User: What stands out at the site where this antibody Fv meets its target, a helix-turn-helix transcriptional regulator from Bacillota?

Expert: A glutamate on one of the target's helices, a charged residue right beside a patch of leucines and a valine. Every complex here is a model, so the structures and binding outcomes are predictions, not measurements.

User: Here is the target: MYENMKALMGAKGISIETLAKLLGLHRDTVTNKLNGESEFTYGQAELIQEVLFPEYNIRYLFRRTQSA

And the starting Fv: VH: EVQLVESGGGLVQPGGSLRLSCAASGYTFTDYWIHWVRQAPGKGLEWIGGINPKSGNTIFSPKFKGRFTISADTSKNTAYLQMNSLRAEDTAVYYCARAGRNNGLDYWGQGTLVTVSS VL: DIQMTQSPSSLSASVGDRVTITCRASSSYGYIIVHWYQQKPGKAPKLLIYSIVFLESGVPSRFSGSRSGTDFTLTISSLQPEDFATYYCQQSRPPLTFGQGTKVEIK

The predicted pose of the binder on its target:
Amino acid sequence: MYENMKALMGAKGISIETLAKLLGLHRDTVTNKLNGESEFTYGQAELIQEVLFPEYNIRYLFRRTQSA
Amino acid sequence: EVQLVESGGGLVQPGGSLRLSCAASGYTFTDYWIHWVRQAPGKGLEWIGGINPKSGNTIFSPKFKGRFTISADTSKNTAYLQMNSLRAEDTAVYYCARAGRNNGLDYWGQGTLVTVSS
Amino acid sequence: DIQMTQSPSSLSASVGDRVTITCRASSSYGYIIVHWYQQKPGKAPKLLIYSIVFLESGVPSRFSGSRSGTDFTLTISSLQPEDFATYYCQQSRPPLTFGQGTKVEIK
Repeated sequence: MYENMKALMGAKGISIETLAKLLGLHRDTVTNKLNGESEFTYGQAELIQEVLFPEYNIRYLFRRTQSA
Repeated sequence: EVQLVESGGGLVQPGGSLRLSCAASGYTFTDYWIHWVRQAPGKGLEWIGGINPKSGNTIFSPKFKGRFTISADTSKNTAYLQMNSLRAEDTAVYYCARAGRNNGLDYWGQGTLVTVSS
Repeated sequence: DIQMTQSPSSLSASVGDRVTITCRASSSYGYIIVHWYQQKPGKAPKLLIYSIVFLESGVPSRFSGSRSGTDFTLTISSLQPEDFATYYCQQSRPPLTFGQGTKVEIK
């Protein structure tokens, strides 16, 4: 689970739909990645950081924790 | 309110020169790149180049490098487009625009018409 | 240099229709960031969508942007009479390049 990025999405009002539109993925695929069921590629992570979270480093954004 | 106002357009003969001005107001001039974009009658948008007013650094479309130059005067909050060796295909409305995030052009002037004709 | 091939070049649609306009980047050397502009006759272009997905302030929510690979899409979910205009994409890596434009006509 990407806890830091999910929290920042909430704080900035960035929806799962916005992330799906940015990545060209279905909403369900994005949900699975955010919950840690699959991973973002490096290219997806770069794009997310540059477009949505430029003030945060990619390592902080994509730090993973185990699902609770 | 952010405003950009172009001036200096007009009729010029082939081979001539013209300097366009872009007067900026309502924001800190040195914080944003200024870009020049042109549009020939009935045609699409064509990027010419841009300037960082703080540093004086410029970037250009390869098509215009060598004939056109861009400068800025921070004491007048004004950017300039110097056009030399003008041709009929340079006939267009010339816009200046301010670059926001990721080179999105968030404010545009009204444009100034340049007509290159005998 | 990155070329943006915009399609269609023109379209005619009815009020209430869903309209999509696509720009394809000629190549990707990493990621590409795209902006969308609306231009009405006799007026300067207006920034509509920046950084692929964000609406510029004052832009109605019927407009949206998306990306799939090197394809970038502007969508108008329910076309309104005031949306009669020409739309341009612009990629953000110097040298900046615009798509050719899409003229949207309301029937």

How do they fit together?

Expert: I number each chain sequentially, without an antibody numbering scheme. HC and LC mark the binder's heavy and light chains, and unprefixed residues belong to the target. The glutamate is E50, and the patch comprises L22, L47, V51 and L52. The light chain makes most of the contacts, through CDR-L1, CDR-L2 and nearby framework. Each candidate is compared with the baseline, the best design so far.

User: LC S51, in CDR-L2, only grazes V51. What outcome would you anticipate for LC S51P?

Expert: A decline in predicted binding, with no reliable pose. Proline restricts the backbone and removes an amide hydrogen, which may distort the loop.

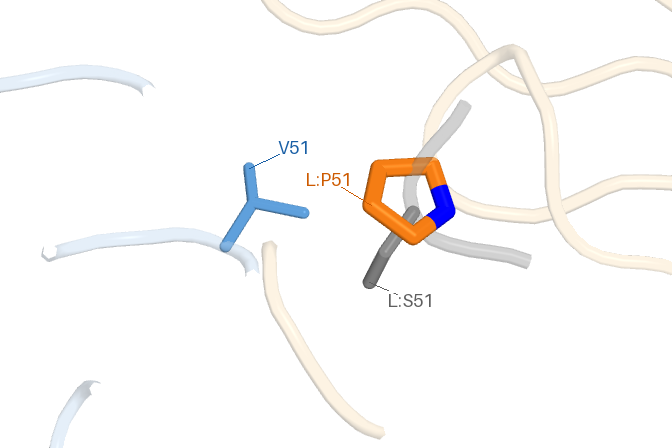
LC S51P near V51, with the old side chain gray, the new one orange and target residues blue. Each close-up shows one of several predicted models, with close polar atoms joined by dashes; some don't hold up in repeat predictions, and the text doesn't count them.

User: Its neighbor LC I52 rests against L22. True or false: LC I52V would cost some binding.

Expert: True, predicted binding drops, and the placement becomes uncertain. Valine is one carbon shorter and may not fill the space against L22.

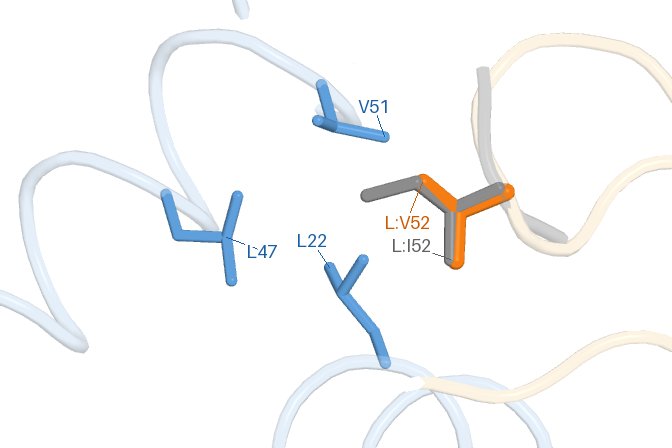
LC I52V with L22, L47 and V51.

User: LC I52Y puts an aromatic ring at that same L22 contact. Is it a poorer binder than the baseline?

Expert: Yes, far poorer by prediction, and again without a dependable pose. Since both a smaller and a larger residue lose ground, this spot probably suits isoleucine's particular size and shape.

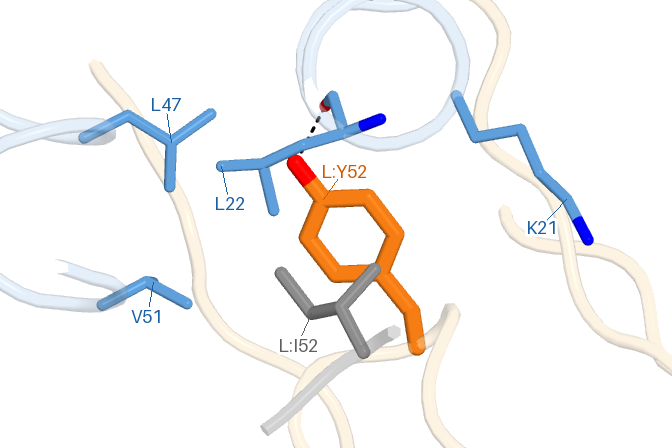
LC I52Y with K21, L22, L47 and V51.

User: LC Y31, in CDR-L1, lies against E46, L47 and E50 and hydrogen-bonds to E50. Is LC Y31G favorable?

Expert: Yes, it is predicted to be favorable and becomes the baseline. The glycine only brushes G43 and L47, but LC Y29 now packs against G43 and hydrogen-bonds to E46, while HC N102 hydrogen-bonds to the E50 backbone. In exchange, LC V53 leaves T18, and framework residue LC R67 loses its hydrogen bonds to the K21 and L22 backbone. Removing the ring probably lets the Fv settle differently against the glutamate-bearing helix.

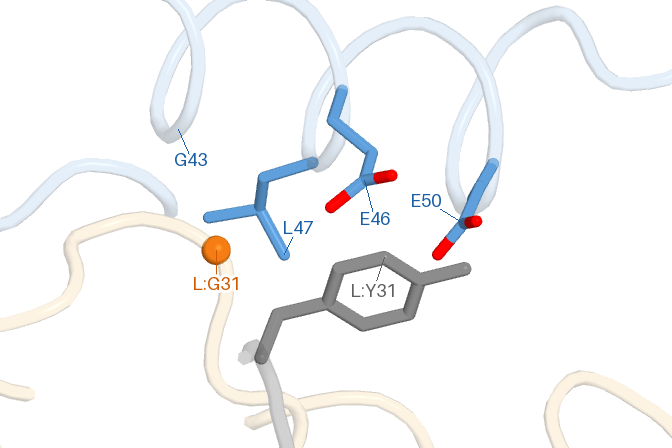
LC Y31G with G43, E46, L47 and E50.

User: Take LC Y29, with its new contacts to G43 and E46. Is LC Y29Q deleterious?

Expert: Yes, severely so in the prediction, and no convincing pose emerges. Glutamine can still hydrogen-bond, but it lacks a flat ring to lay over the helix surface that G43 leaves exposed, which may explain the loss.

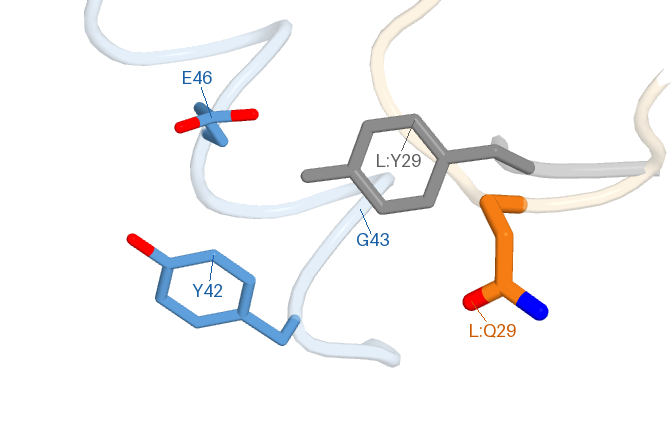
LC Y29Q, laid onto the baseline pose, with Y42, G43 and E46.

User: LC G31 sits lightly by G43 and L47. Up, down or flat for LC G31D?

Expert: Predicted binding goes sharply down, with no trustworthy placement. Aspartate likely crowds a close approach, and it also brings negative charge near E46 and E50.

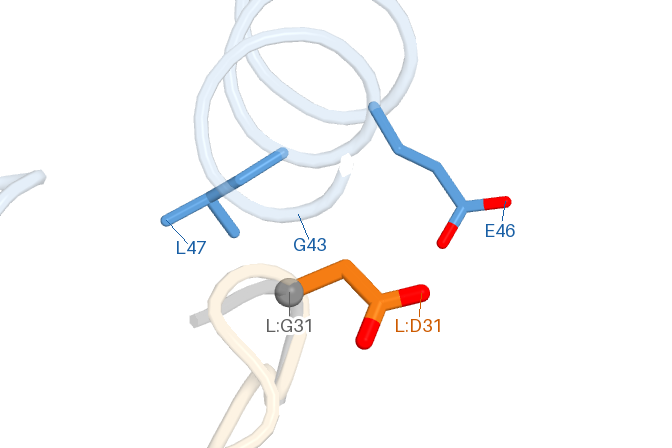
LC G31D, laid onto the baseline pose, with G43, E46 and L47.

User: LC F54, in CDR-L2, contacts T18, V51 and L52. What would you expect from LC F54H?

Expert: A steep decline in modeled binding, and the pose is unresolved. Histidine keeps a ring, but a smaller, more polar one that presumably covers the hydrophobic V51 and L52 poorly.

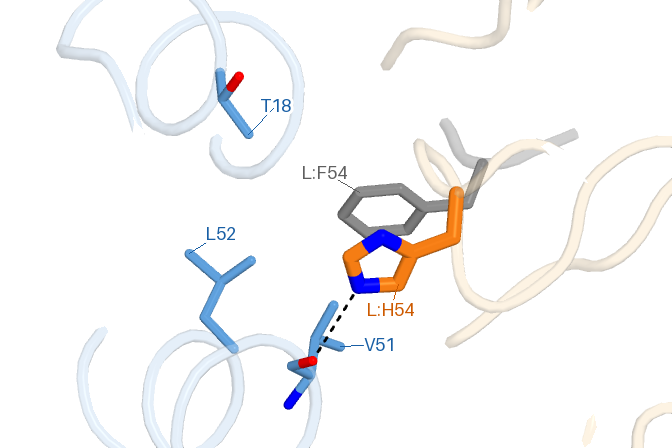
LC F54H with T18, V51 and L52.

User: HC N102, in CDR-H3, hydrogen-bonds to the E50 backbone. True or false: HC N102E would weaken binding.

Expert: True, the predicted loss is large, and the complex cannot be placed with confidence. Asparagine can donate a hydrogen bond to a backbone carbonyl. Charged glutamate cannot, and E50 may repel it too.

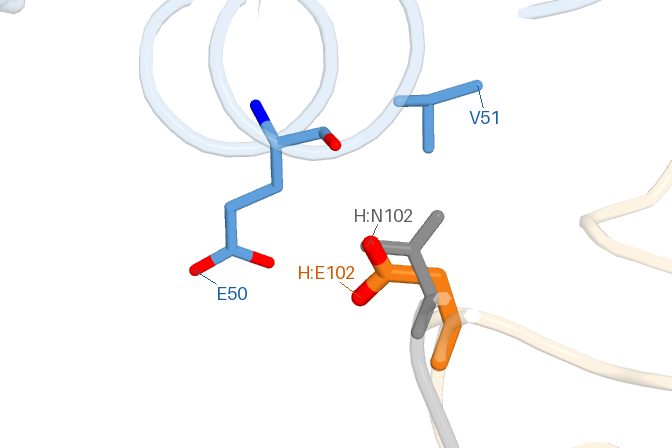
HC N102E with E50 and V51.

User: In this baseline, LC S51 packs against V51. Does LC S51R make a poorer binder?

Expert: Yes, a much poorer one by prediction. The arginine keeps the V51 contact and hydrogen-bonds to the backbone of E50 and V51, but the pose shifts. LC V53 regains T18 and LC R67 its bonds to K21 and L22, while HC N102 loses E50 and LC Y29 loses G43 and E46. The long side chain seems to displace contacts worth more than those it adds.

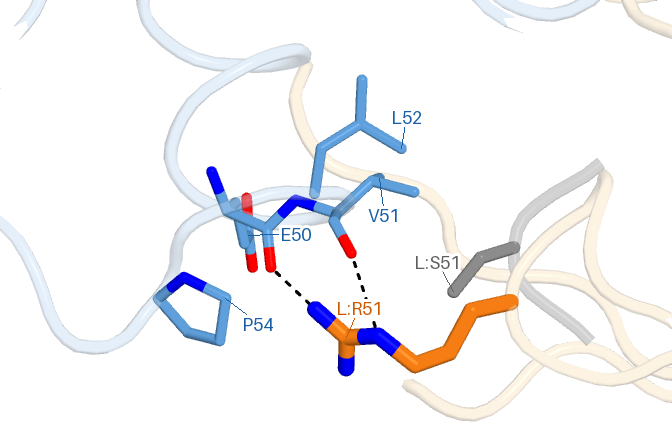
LC S51R with E50, V51, L52 and P54.

User: LC V53, also in CDR-L2, leans on K21 and L22. Is LC V53I a favorable change?

Expert: Yes, predicted binding improves, and it joins LC Y31G in the baseline. Isoleucine touches the same residues, and LC Y29 gains a contact with Y42. The extra carbon may fit more snugly against L22 and the aliphatic stem of K21, though the contacts alone do not settle the reason.

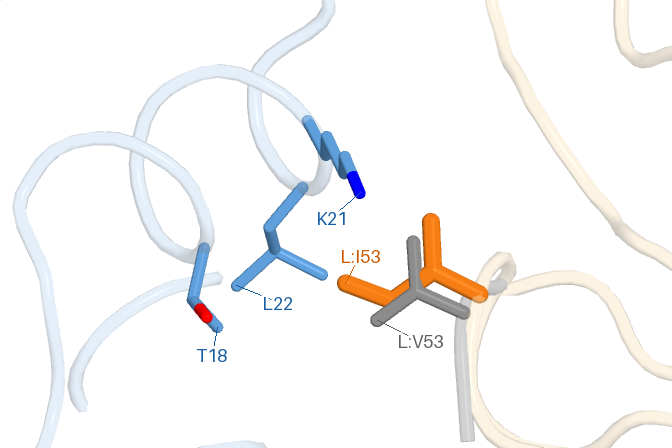
LC V53I with T18, K21 and L22.

User: LC R93, in CDR-L3, packs against E46 and forms salt bridges with E46 and E50. Is LC R93A deleterious?

Expert: Yes, the prediction is weaker binding. Alanine makes no lasting contact with the target, and LC Y29 slips off Y42. The likely cost is losing the positive charge that pairs with both glutamates.

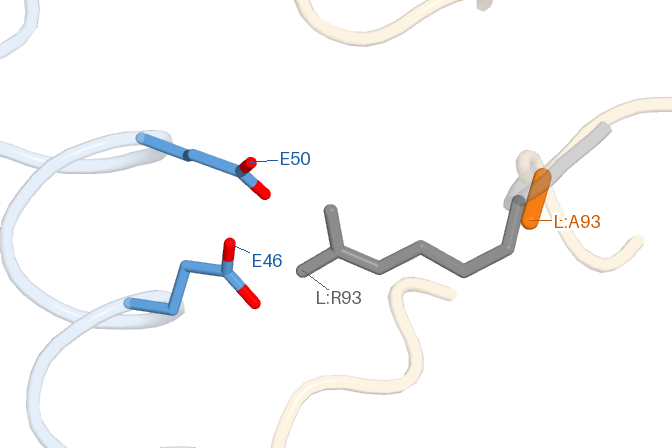
LC R93A with E46 and E50.

User: LC F54 now covers V51 and L52. Up, down or flat for LC F54L?

Expert: Far down, as modeled. Leucine holds V51 but not L52. HC R101 picks up P54, LC I53 reaches V51 and LC S66 meets K21, yet HC N102 loses its E50 bond and LC Y29 leaves Y42 and G43. Hydrophobicity alone seems insufficient without the breadth of the phenyl ring.

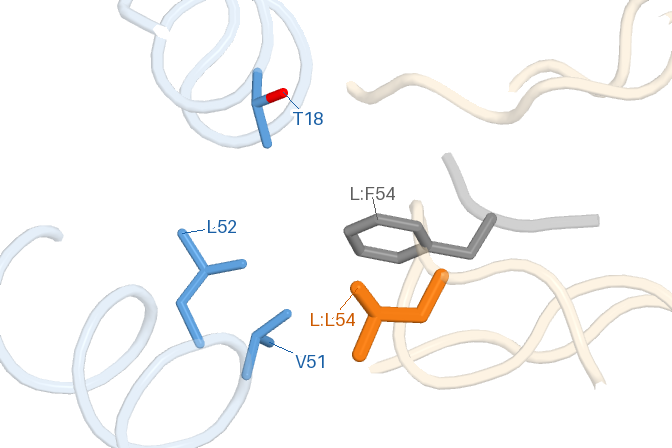
LC F54L with T18, V51 and L52.

User: LC G31 still just skims G43 and L47. What do you anticipate for LC G31V?

Expert: A large decline in predicted binding. Valine packs against E46, L47 and E50, and LC R67 hydrogen-bonds to the backbone of K21, L22 and G24. However, HC N102 lets go of E50, and LC Y29 of Y42 and G43. This resembles the starting arrangement, suggesting that bulk here props the loop away from the helix.

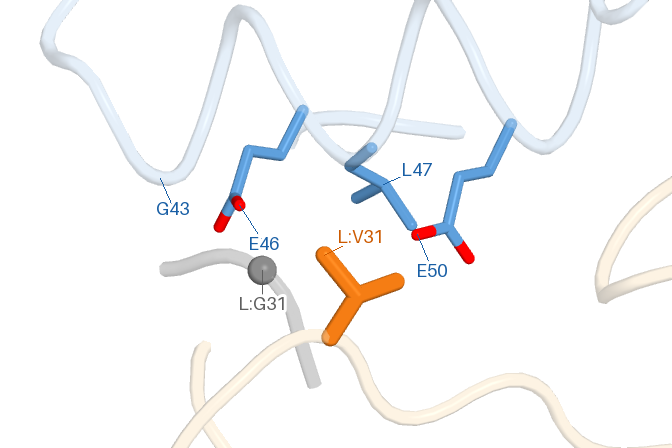
LC G31V with G43, E46, L47 and E50.

User: LC G31A adds only a methyl at that spot by G43 and L47. True or false: it costs binding.

Expert: True, and the computed cost is heavy. Alanine touches E46 and L47, and its backbone hydrogen-bonds to E46. LC I33 gains E50, and LC R67 gains L47 and a bond to the L23 backbone, but LC Y29 loses Y42, G43 and E46. Either a methyl is already too large, or the loop needs a backbone shape that only glycine readily adopts.

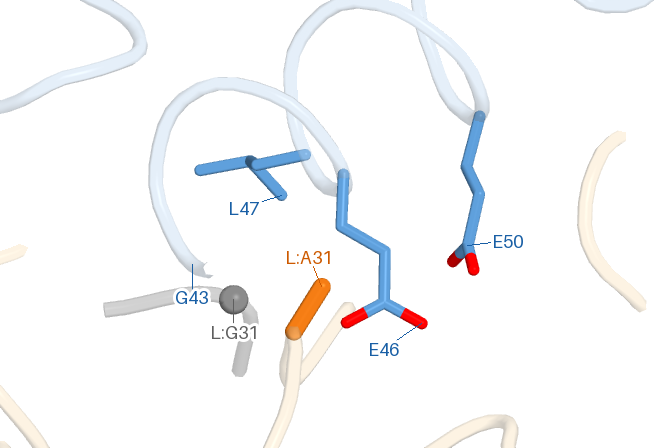
LC G31A with G43, E46, L47 and E50.

User: LC F54N puts an amide where the ring meets V51 and L52. Is that candidate poorer than the baseline?

Expert: Yes, it is predicted to be far poorer. Asparagine hardly reaches either residue. LC I53 moves onto them and LC I33 meets E50, while HC N102 loses its E50 bond and LC Y29 comes off Y42 and G43. As with histidine and leucine, the inference is that this surface needs a broad nonpolar ring.

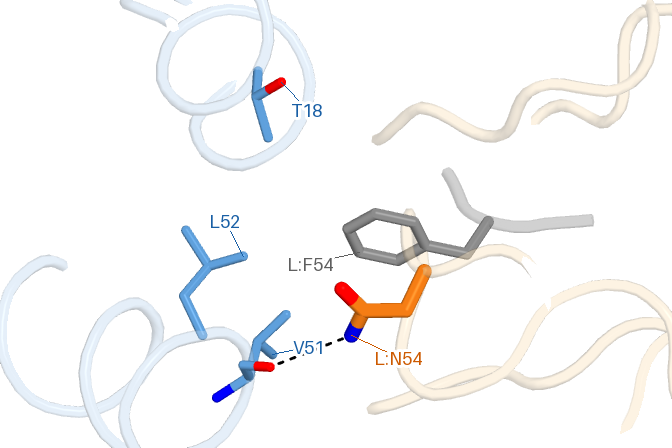
LC F54N with T18, V51 and L52.

User: LC G31R replaces the glycine's faint contact with G43 and L47 by a long, positive side chain. Is it favorable?

Expert: No, strongly unfavorable in the prediction. Arginine packs along E46, L47 and E50 and forms salt bridges with both glutamates, and LC I33 gains E50. Yet LC Y29 again loses Y42, G43 and E46. Even complementary charge apparently cannot make up for dislodging that tyrosine.

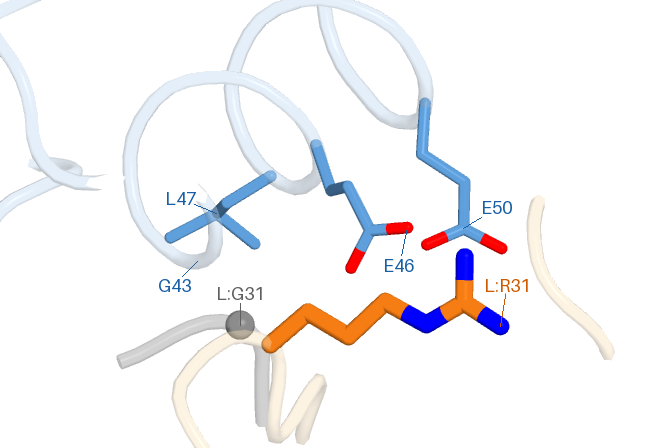
LC G31R with G43, E46, L47 and E50.

User: Which design is best overall?

Expert: LC Y31G+V53I, which is predicted to bind far better than the start and has a confidently modeled interface. Its sequence is: VH: EVQLVESGGGLVQPGGSLRLSCAASGYTFTDYWIHWVRQAPGKGLEWIGGINPKSGNTIFSPKFKGRFTISADTSKNTAYLQMNSLRAEDTAVYYCARAGRNNGLDYWGQGTLVTVSS VL: DIQMTQSPSSLSASVGDRVTITCRASSSYGGIIVHWYQQKPGKAPKLLIYSIIFLESGVPSRFSGSRSGTDFTLTISSLQPEDFATYYCQQSRPPLTFGQGTKVEIK

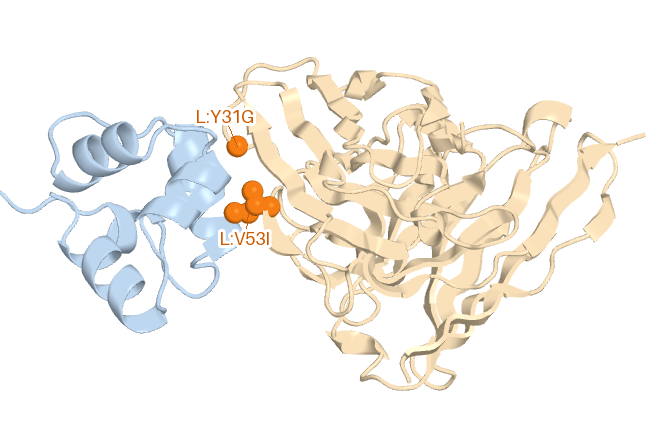
The whole final complex, with the target pale blue, the binder pale orange and the changed side chains as orange spheres.

User: So what does this target want from a binder?

Expert: The predictions favor closely fitted nonpolar side chains on the hydrophobic patch: LC I52 against L22 and L47, LC I53 against K21 and L22, and the ring of LC F54 over V51 and L52. LC I33 also contacts L47 and V51, and LC R67 contacts L23 and G24, though neither is mutated here.

Along the acidic helix, they favor the ring of LC Y29 over Y42 and G43 with its hydrogen bond to E46, the positive charge of LC R93 between E46 and E50, and a neutral donor, HC N102, at the E50 backbone. Glycine at LC 31 appears to make room for this arrangement.

They disfavor every side chain tried at LC 31, proline or arginine in place of the small LC S51, smaller or more polar replacements for LC F54, resizing LC I52, and added negative charge near the glutamates. New contacts at a mutated position tend to bring a predicted loss when they come at the expense of those made by LC Y29 or HC N102.